Computed edits to a nanobody against a response regulator receiver protein

The target was a response regulator receiver protein from Chloroflexineae, and the binder was a nanobody.

Target sequence: MTTFDILLIEDSPSQALQFRLMLEQAGYRVQVAGTGMEGWRAASVLKPRMILLDIDLPGLDGFQVLSRLKRDRATKGTPVVMLTHRDHVSSVQRAIDLGADDYLFKDDAAVALLPVVEQAMALAQVAHA

Starting nanobody sequence: QVQLVESGGGSVQAGGSLRLSCAASGYTLSDLAVGWFRQAPGKEREGVAALSRDGLITYYADSVKGRFTVSLDNAKNTVYLQMNSLKPEDTALYYCAAKAGYSGLLRNPGAADYWGQGTQVTVSA

Predicted starting complex, target first:
Amino acid sequence: MTTFDILLIEDSPSQALQFRLMLEQAGYRVQVAGTGMEGWRAASVLKPRMILLDIDLPGLDGFQVLSRLKRDRATKGTPVVMLTHRDHVSSVQRAIDLGADDYLFKDDAAVALLPVVEQAMALAQVAHA
Amino acid sequence: QVQLVESGGGSVQAGGSLRLSCAASGYTLSDLAVGWFRQAPGKEREGVAALSRDGLITYYADSVKGRFTVSLDNAKNTVYLQMNSLKPEDTALYYCAAKAGYSGLLRNPGAADYWGQGTQVTVSA
Repeated sequence: MTTFDILLIEDSPSQALQFRLMLEQAGYRVQVAGTGMEGWRAASVLKPRMILLDIDLPGLDGFQVLSRLKRDRATKGTPVVMLTHRDHVSSVQRAIDLGADDYLFKDDAAVALLPVVEQAMALAQVAHA
Repeated sequence: QVQLVESGGGSVQAGGSLRLSCAASGYTLSDLAVGWFRQAPGKEREGVAALSRDGLITYYADSVKGRFTVSLDNAKNTVYLQMNSLKPEDTALYYCAAKAGYSGLLRNPGAADYWGQGTQVTVSA
């Protein structure tokens, strides 16, 4: 049984705190991973209901993490929403083509984070029905 | 109020092409997340393609990648679904749907705010 709803894979401590506070205020239990490797391992062990994944990560970058998550039987059914900056549109398209379930521009988070999370979680439930 | 009207459906032989149109009134389509969905007899409605606000990001279901293309014509306030290399399994009632105030991709039919009435596509062997 998981103890966390959302795994946030984000290397910026200030951005991670900002997202975490918004999600926790909405009632979600959040675990943060600061690197791609940490994130990939945490997704397999904690089995969160969904993953928020920053494209720009040190080491194992966000595309490599996404590819591993979507090929691994333990995690491929877990919805993944990519976090990115607005000037990285081609990177978002690449992520969607690799199997990401949705995306969020970080500068939209104040109004858009919760709706995107809610749809991502609903997509996983529809896929299992 | 937002109204969506699909057109362009019909009958075609396998290997053929159709272009579906989703014309909107009451709202500018570039401000909406738009999705194309289909429902075959006896099956649940499924997402086929999606176009984010401003036409920036596209999504295609695996079953249609490389064959279907979604696009936006701002001047006509219309979204198109170009369907090439059609197969009998593409036979379905096709729906256009939209969601206001959403920055991502409209892929879950339960999230849609507005629906068209649908247009039938029939692909014979």

Every structure and every binding outcome below was computed, not measured in a laboratory. Residues are numbered sequentially along each chain.

Round 1. The edit was N108V, in CDR3 of the nanobody. Predicted binding was improved, and N108V was carried into the baseline. In the starting design, the binder's Asn108 lay against the target's Gln119 and Leu123. Val108 kept both contacts, added the target's Ala122, and made a hydrogen bond from its own backbone to Gln119. A likely reason is that an apolar side chain suits the neighboring Ala122 and Leu123 better than a polar amide does.

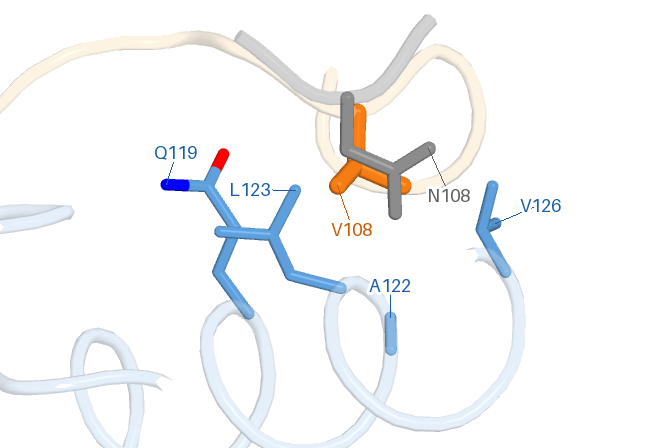
Close-up of N108V with the target's Gln119, Ala122, Leu123 and Val126; the old side chain is gray, the new one orange and the target's residues blue. Only one of the repeated predictions is pictured each time, with dashes for its possible hydrogen bonds; the discussion ignores those that don't recur across predictions.

Round 2. The edit was R107Y, also in CDR3. It was predicted to diminish binding strongly, so the baseline stayed as it was. The binder's Arg107 had formed a salt bridge with the target's Asp101, and its side chain also hydrogen-bonded to that residue's backbone. It touched Leu123 as well, while its own backbone bonded to Gln119. The model gave Tyr107 no placement that could be trusted, so its contacts cannot be compared. Tyr carries no positive charge to pair with Asp101, which probably accounts for much of the loss.

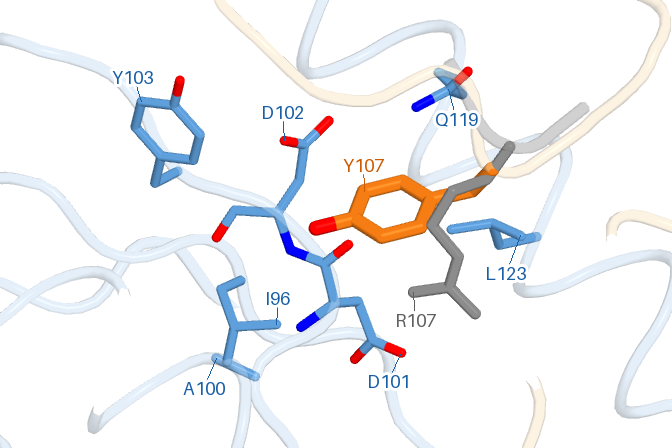
Close-up of R107Y, with the variant laid onto the earlier design's pose, and the target's Ile96, Ala100, Asp101, Asp102, Tyr103, Gln119 and Leu123.

Round 3. The edits were D31S + A111Y, the first in CDR1 and the second in CDR3. Predicted affinity increased, and both edits joined the baseline. Residue 31 had no lasting contact with the target either as Asp or as Ser. Ala111 had only grazed the target's Gln119, whereas Tyr111 lay against it and hydrogen-bonded through its side chain to the backbone of Pro115. Elsewhere, the binder's Thr58 gained a side-chain hydrogen bond to Gln93, Tyr102 packed against Gln119, and Leu105 reached Asp102. The larger, aromatic Tyr may have filled space that Ala left open, but the two edits were not tested apart.

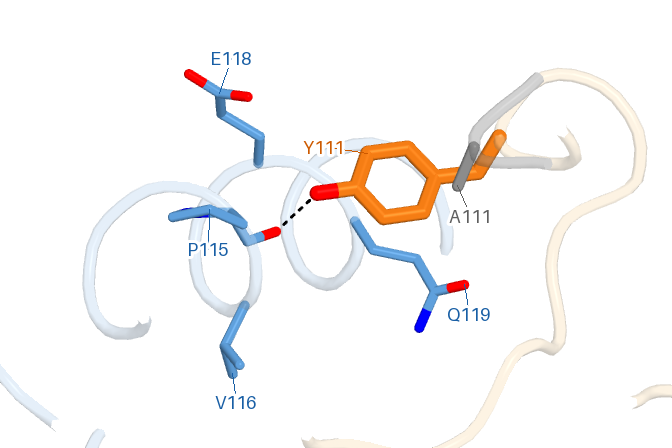
Close-up of A111Y with the target's Pro115, Val116, Glu118 and Gln119.

Round 4. The edits were Y59T + R107L, in CDR2 and CDR3. The pair was expected to reduce affinity sharply, and the baseline was unchanged. The binder's Tyr59 had rested on the target's Ile96, and Arg107 had held Asp101 through its salt bridge. Neither Thr59 nor Leu107 kept a steady contact. Contacts from Thr58 to Gln93, Tyr102 to Gln119 and Leu105 to Ile96 were lost too. Leu cannot replace the charge of Arg, a plausible part of the loss, though this pair does not divide the effect between its two edits.

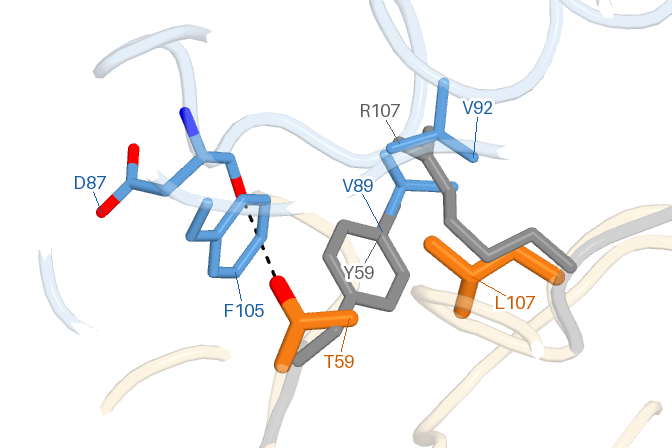
Close-up of R107L and Y59T, with the old binder laid onto the new pose, and the target's Asp87, Val89, Val92 and Phe105.

Round 5. The edit was Y111L, at the CDR3 position that had become Tyr in round 3. It was predicted to be highly damaging, and the baseline kept Tyr111. Leu111 still lay against the target's Gln119 but no longer hydrogen-bonded to the backbone of Pro115, as expected of a side chain with no polar group. The binder's Thr58 also lost its side-chain bond to Gln93, and Tyr102 lost its contacts with Gln119. The missing polar group probably mattered, although one lost hydrogen bond does not by itself explain so large a drop.

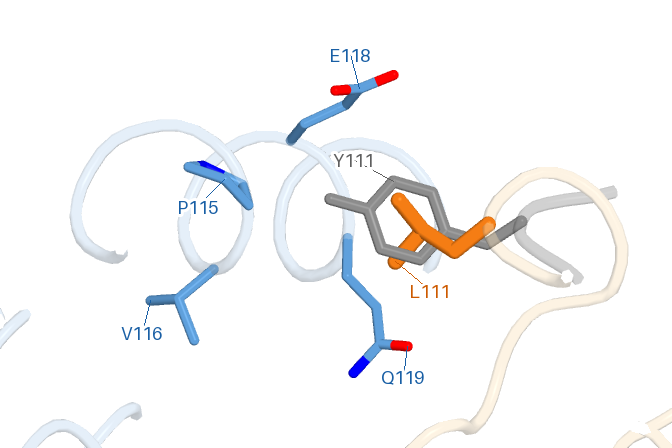
Close-up of Y111L with the target's Pro115, Val116, Glu118 and Gln119.

Round 6. The edits were S103I + L106M, both in CDR3. Together they were predicted to diminish binding by a large margin, and neither was adopted. In the baseline, the backbone of the binder's Ser103 hydrogen-bonded to the target's Tyr103, while Leu106 only brushed Gln119. Neither new residue was placed with confidence. Ile is bulkier than Ser and may have fitted poorly beside Tyr103, but the contacts do not show which edit did the harm.

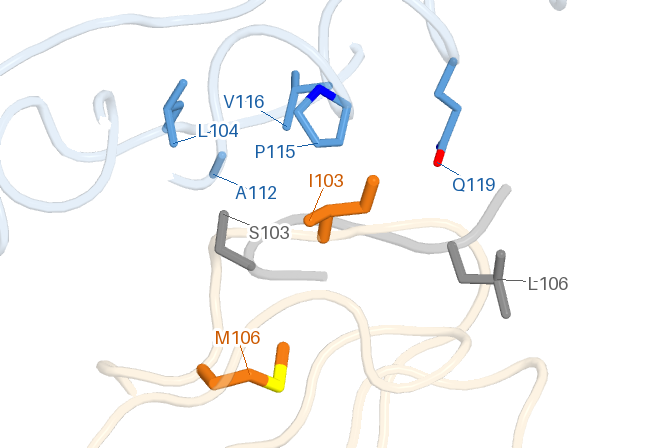
Close-up of S103I and L106M with the target's Leu104, Ala112, Pro115, Val116 and Gln119.

Round 7. The edits were G104L + L105M, neighbors in CDR3. Predicted binding was greatly reduced, and the baseline stood. Gly104 had made only slight contact with the target's Asp102 and Tyr103. Leu105 did far more: its side chain lay against Ile96, Asp102 and Tyr103, and its backbone hydrogen-bonded to Asp102 and Gln119. Neither replacement had a reliable modelled position. Exchanging Gly for Leu adds considerable bulk, which may have disturbed this closely engaged stretch, but the share of each edit is unknown.

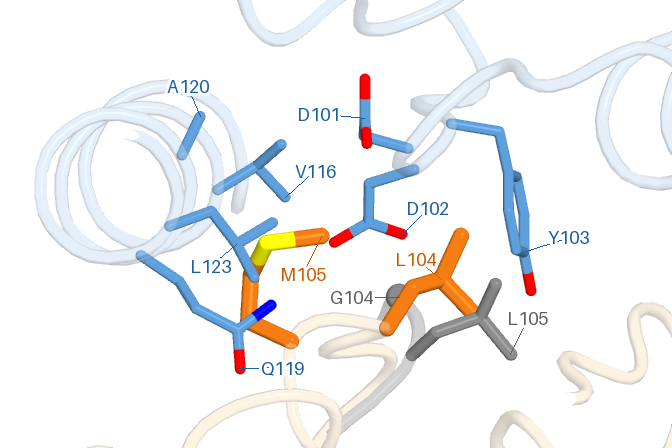
Close-up of L105M and G104L, with the variant laid onto the earlier design's pose, and the target's Asp101, Asp102, Tyr103, Val116, Gln119, Ala120 and Leu123.

Round 8. The edits were I57V + R107Y, in CDR2 and CDR3. The combination was expected to reduce affinity severely, and it was not kept. Ile57 had packed against the target's Val92, Gln93 and Tyr103, and Arg107 had paired with Asp101. In the new model the binder shifted, neither Val57 nor Tyr107 held a steady contact, and the binder's Ser52 came away from Tyr103. R107Y alone had already brought a large predicted loss in round 2, which fits the missing charge. Any added cost from I57V cannot be read from this round.

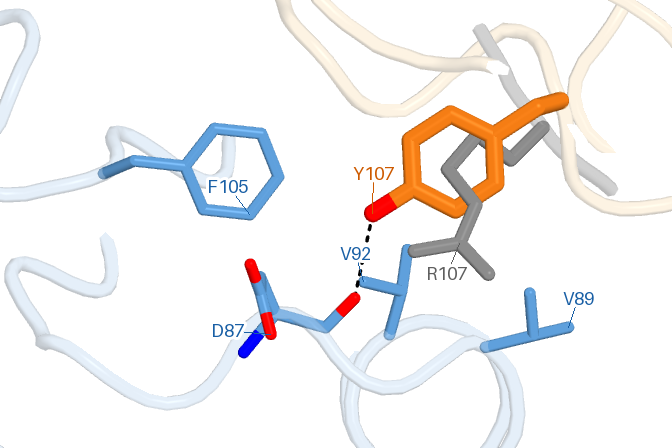
Close-up of R107Y, with the old binder laid onto the new pose, and the target's Asp87, Val89, Val92 and Phe105.

Round 9. The edits were L56I + Y102F, in CDR2 and CDR3. Predicted affinity decreased, and the baseline did not change. Ile56 touched the target's Val89 and Phe105 more firmly than Leu56 had. Phe102 still packed against Pro115, Val116 and Gln119, but the hydrogen bonds that Tyr102 had made to Asp102 and Gln119 were gone. Phe lacks the hydroxyl of Tyr, so the lost polar contacts are a reasonable explanation, with the caveat that L56I changed at the same time.

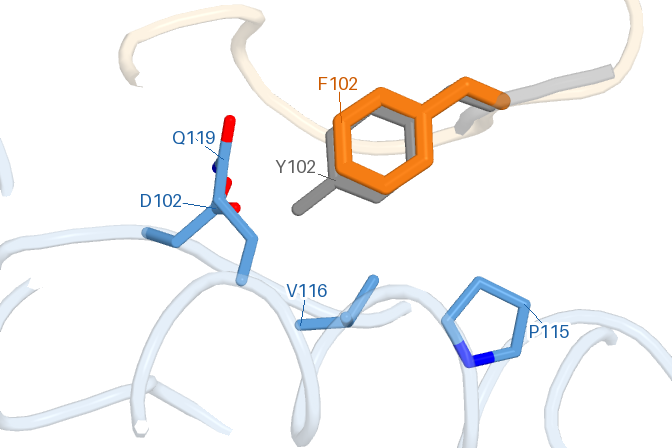
Close-up of Y102F with the target's Asp102, Pro115, Val116 and Gln119.

Round 10. The edits were G104S + R107L, both in CDR3. They were predicted to be severely damaging together, and the baseline remained in place. Gly104 had only skimmed the target's Asp102 and Tyr103, while Arg107 had its salt bridge to Asp101 and its contact with Leu123. No trustworthy placement emerged for Ser104 or Leu107. Again an uncharged residue faced Asp101, which probably contributed, but the effect of G104S was not isolated.

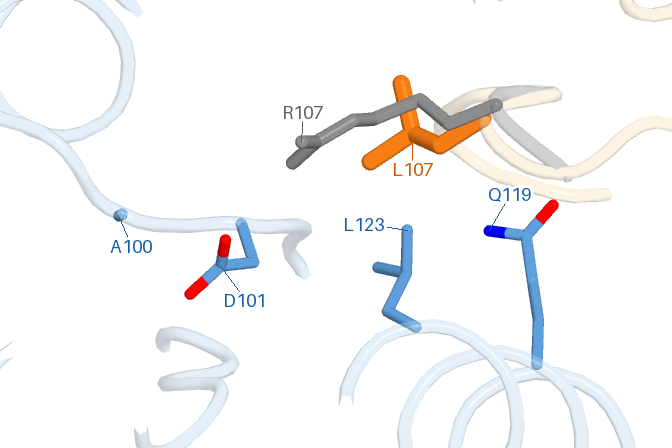
Close-up of R107L, with the variant laid onto the earlier design's pose, and the target's Ala100, Asp101, Gln119 and Leu123.

Round 11. The edit was L105N, in CDR3. Predicted binding was reduced by a large amount, and Leu105 was retained. That Leu had packed against the target's Ile96, Asp102 and Tyr103, with backbone hydrogen bonds to Asp102 and Gln119. Asn105 could not be positioned with confidence. Since this edit was made alone, the loss can be assigned to it. The likely reason is that polar Asn is a poor substitute for an apolar side chain next to Ile96.

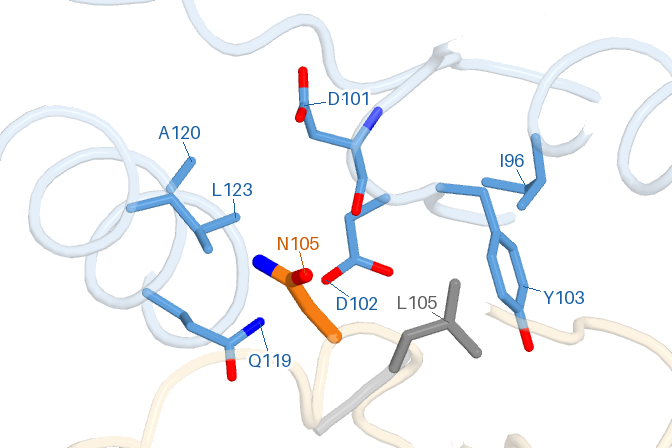
Close-up of L105N, with the variant laid onto the earlier design's pose, and the target's Ile96, Asp101, Asp102, Tyr103, Gln119, Ala120 and Leu123.

Round 12. The edits were L56I + I57V, side by side in CDR2. The pair was predicted to diminish binding, and the baseline was left alone. Ile56 packed against the target's Val89, where Leu56 had made only light contacts. Val57 kept Val92 and Tyr103 but lost Gln93. Val is smaller than Ile, so reduced reach at position 57 may explain part of the result, though the edits were not separated.

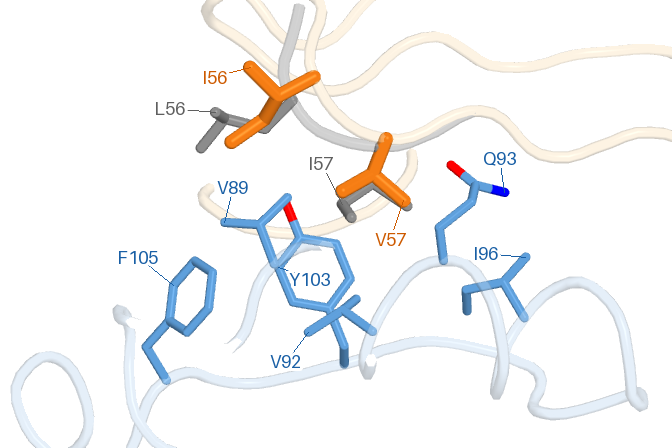
Close-up of I57V and L56I with the target's Val89, Val92, Gln93, Ile96, Tyr103 and Phe105.

Round 13. The edits were I57Y + G104N, in CDR2 and CDR3. They were expected to reduce affinity, and the baseline was not replaced. Tyr57 added contacts with the target's Val89 and Ile96 and a side-chain hydrogen bond to the backbone of Val89. Asn104 bonded to Asp102 and Tyr103. The binder's pose shifted, however. Asp54, Lys99 and Tyr102 found new contacts, while Thr58 lost its side-chain bond to Gln93 and Tyr102 lost its bond to Asp102 and its packing on Val116. The gains and losses do not clearly explain the poorer prediction.

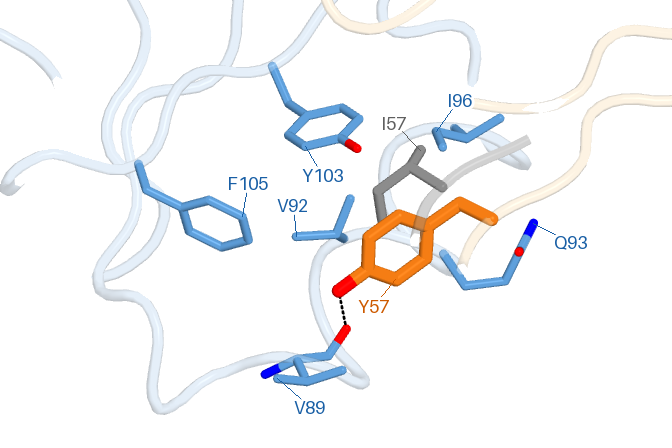
Close-up of I57Y with the target's Val89, Val92, Gln93, Ile96, Tyr103 and Phe105.

Round 14. The edits were Y102R + G104Y, both in CDR3. Predicted binding was reduced, and the baseline held. Tyr102's hydrogen bonds to the target's Asp102 and Gln119 disappeared, as did its packing on Pro115, Val116 and Gln119. Arg102 instead touched Val111 and Ala112 and came close to the target's Arg86. Tyr104 made several new contacts, including a hydrogen bond to Asp108, but the backbone bond from the binder's Ser103 to Tyr103 was lost. Two positive charges close together are unfavorable, a possible contribution that this pair cannot isolate.

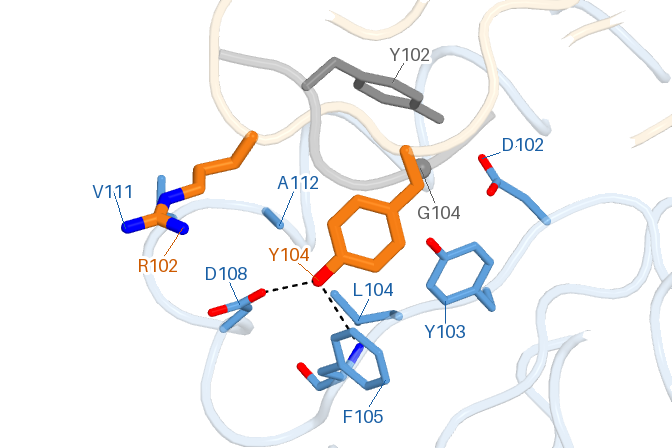
Close-up of Y102R and G104Y with the target's Asp102, Tyr103, Leu104, Phe105, Asp108, Val111 and Ala112.

Round 15. The edits were T58S + K99R, in CDR2 and CDR3. They were predicted to be advantageous together, and both entered the baseline. Ser58 kept the backbone hydrogen bond to the target's Gln93 but not the side-chain bond Thr58 had made. Arg99 just reached Pro115 and Gln119, where Lys99 had no steady contact. Tyr102 lost its contacts with Gln119, and Val108 lost its backbone bond to the same residue. On balance more contacts were lost than gained, so the contacts do not explain the improvement.

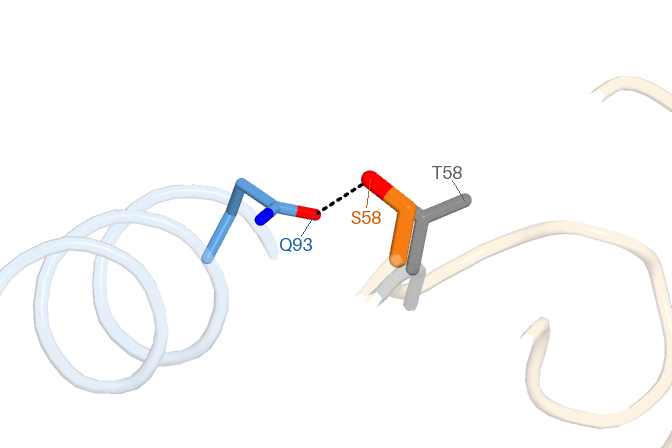
Close-up of T58S with the target's Gln93.

Round 16. The edit was R107Q, in CDR3. A large drop in affinity was predicted, and Arg107 stayed in the baseline. It had combined a salt bridge to the target's Asp101 with packing on Asp101 and Leu123. Gln107 received no dependable placement. Gln is polar but uncharged, which suggests that polarity alone does not make up for the lost positive charge.

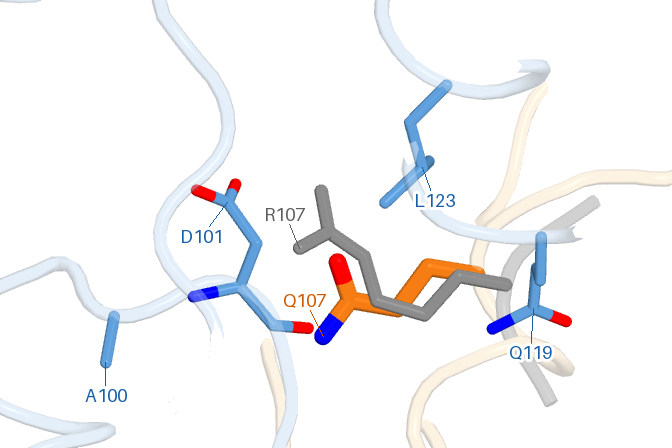
Close-up of R107Q, with the variant laid onto the earlier design's pose, and the target's Ala100, Asp101, Gln119 and Leu123.

Round 17. The edit was R107G, at the same position. It was predicted to be very damaging, and the baseline was again unaltered. The model did not settle on a credible position for Gly107. With no side chain beyond a hydrogen, Gly can supply neither the charge that met the target's Asp101 nor the packing on Leu123, and the loss of both is the probable reason.

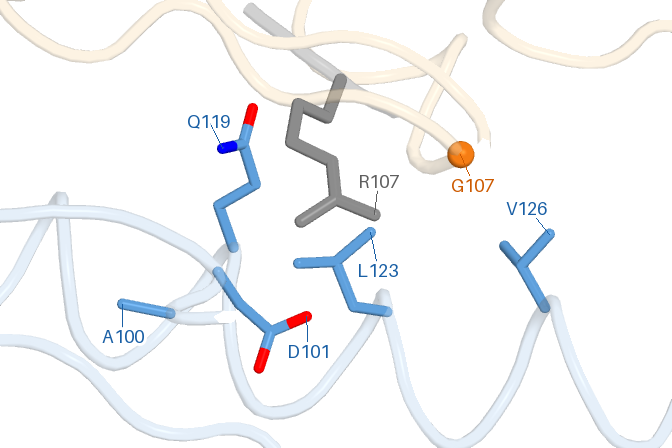
Close-up of R107G, with the variant laid onto the earlier design's pose, and the target's Ala100, Asp101, Gln119, Leu123 and Val126.

Round 18. The edits were Y59H + G104D, in CDR2 and CDR3. Predicted binding was strongly reduced, and neither edit was carried forward. Tyr59 had packed against the target's Ile96, and Gly104 had lightly touched Asp102 and Tyr103. Neither His59 nor Asp104 was modelled reliably. Asp104 would bring a negative charge near the target's Asp102, a possible source of repulsion, but the two edits cannot be told apart.

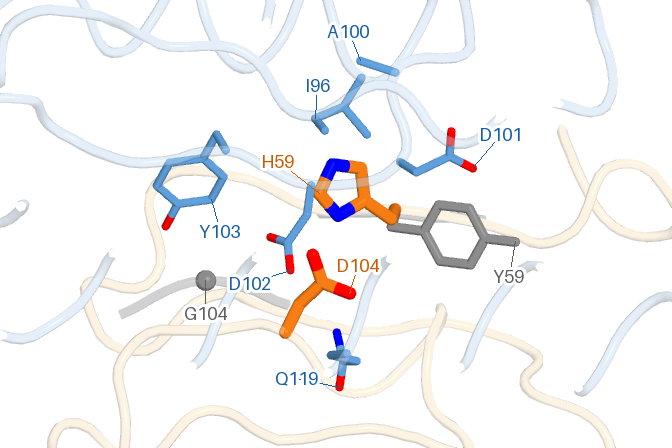
Close-up of G104D and Y59H, with the variant laid onto the earlier design's pose, and the target's Ile96, Ala100, Asp101, Asp102, Tyr103 and Gln119.

The best design overall was the baseline set in round 15, which carried D31S, T58S, K99R, N108V and A111Y. Its predicted binding was far better than that of the starting nanobody.

Final nanobody sequence: QVQLVESGGGSVQAGGSLRLSCAASGYTLSSLAVGWFRQAPGKEREGVAALSRDGLISYYADSVKGRFTVSLDNAKNTVYLQMNSLKPEDTALYYCAARAGYSGLLRVPGYADYWGQGTQVTVSA

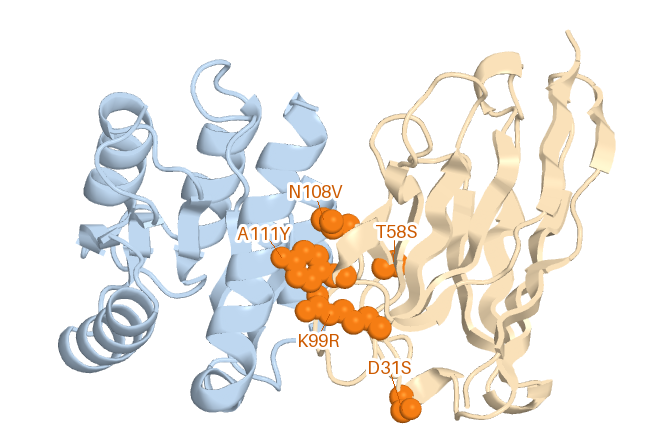
The whole final complex, with the target in pale blue, the binder in pale orange and the side chains that differ from the start as orange spheres.

What this target wants from a binder, as far as the predictions show, is a CDR3 that meets both charged and apolar surface, supported by CDR2. The clearest preference is for Arg at position 107, facing the target's Asp101. Tyr, Gln and Gly each brought a large predicted loss on their own, and Leu did so in two pairs. A positive charge is favored there, and uncharged replacements are best avoided.

Position 105 favors an apolar Leu near Ile96. Asn alone was strongly disfavored, while Met was tried only beside G104L. Position 108 favors Val over Asn against Gln119, Ala122 and Leu123. At position 111, Tyr is favored over Leu, with both packing on the target and a polar group to offer. Its advantage over Ala was seen only together with D31S.

Other lessons are less certain because the edits came in combinations. Tyr102 appears worth keeping for its mix of aromatic and polar contacts, since Phe and Arg both appeared in weaker pairs. Gly104 is the cautious choice, as every pair that replaced it, whether with a large, polar or charged residue, was predicted to be worse. In CDR2, Ile57 and Tyr59 are likewise favored for their apolar contacts, and extra contacts from Tyr57 did not bring a better prediction. Ser58 and Arg99 were favored as a pair, for reasons the contacts leave open.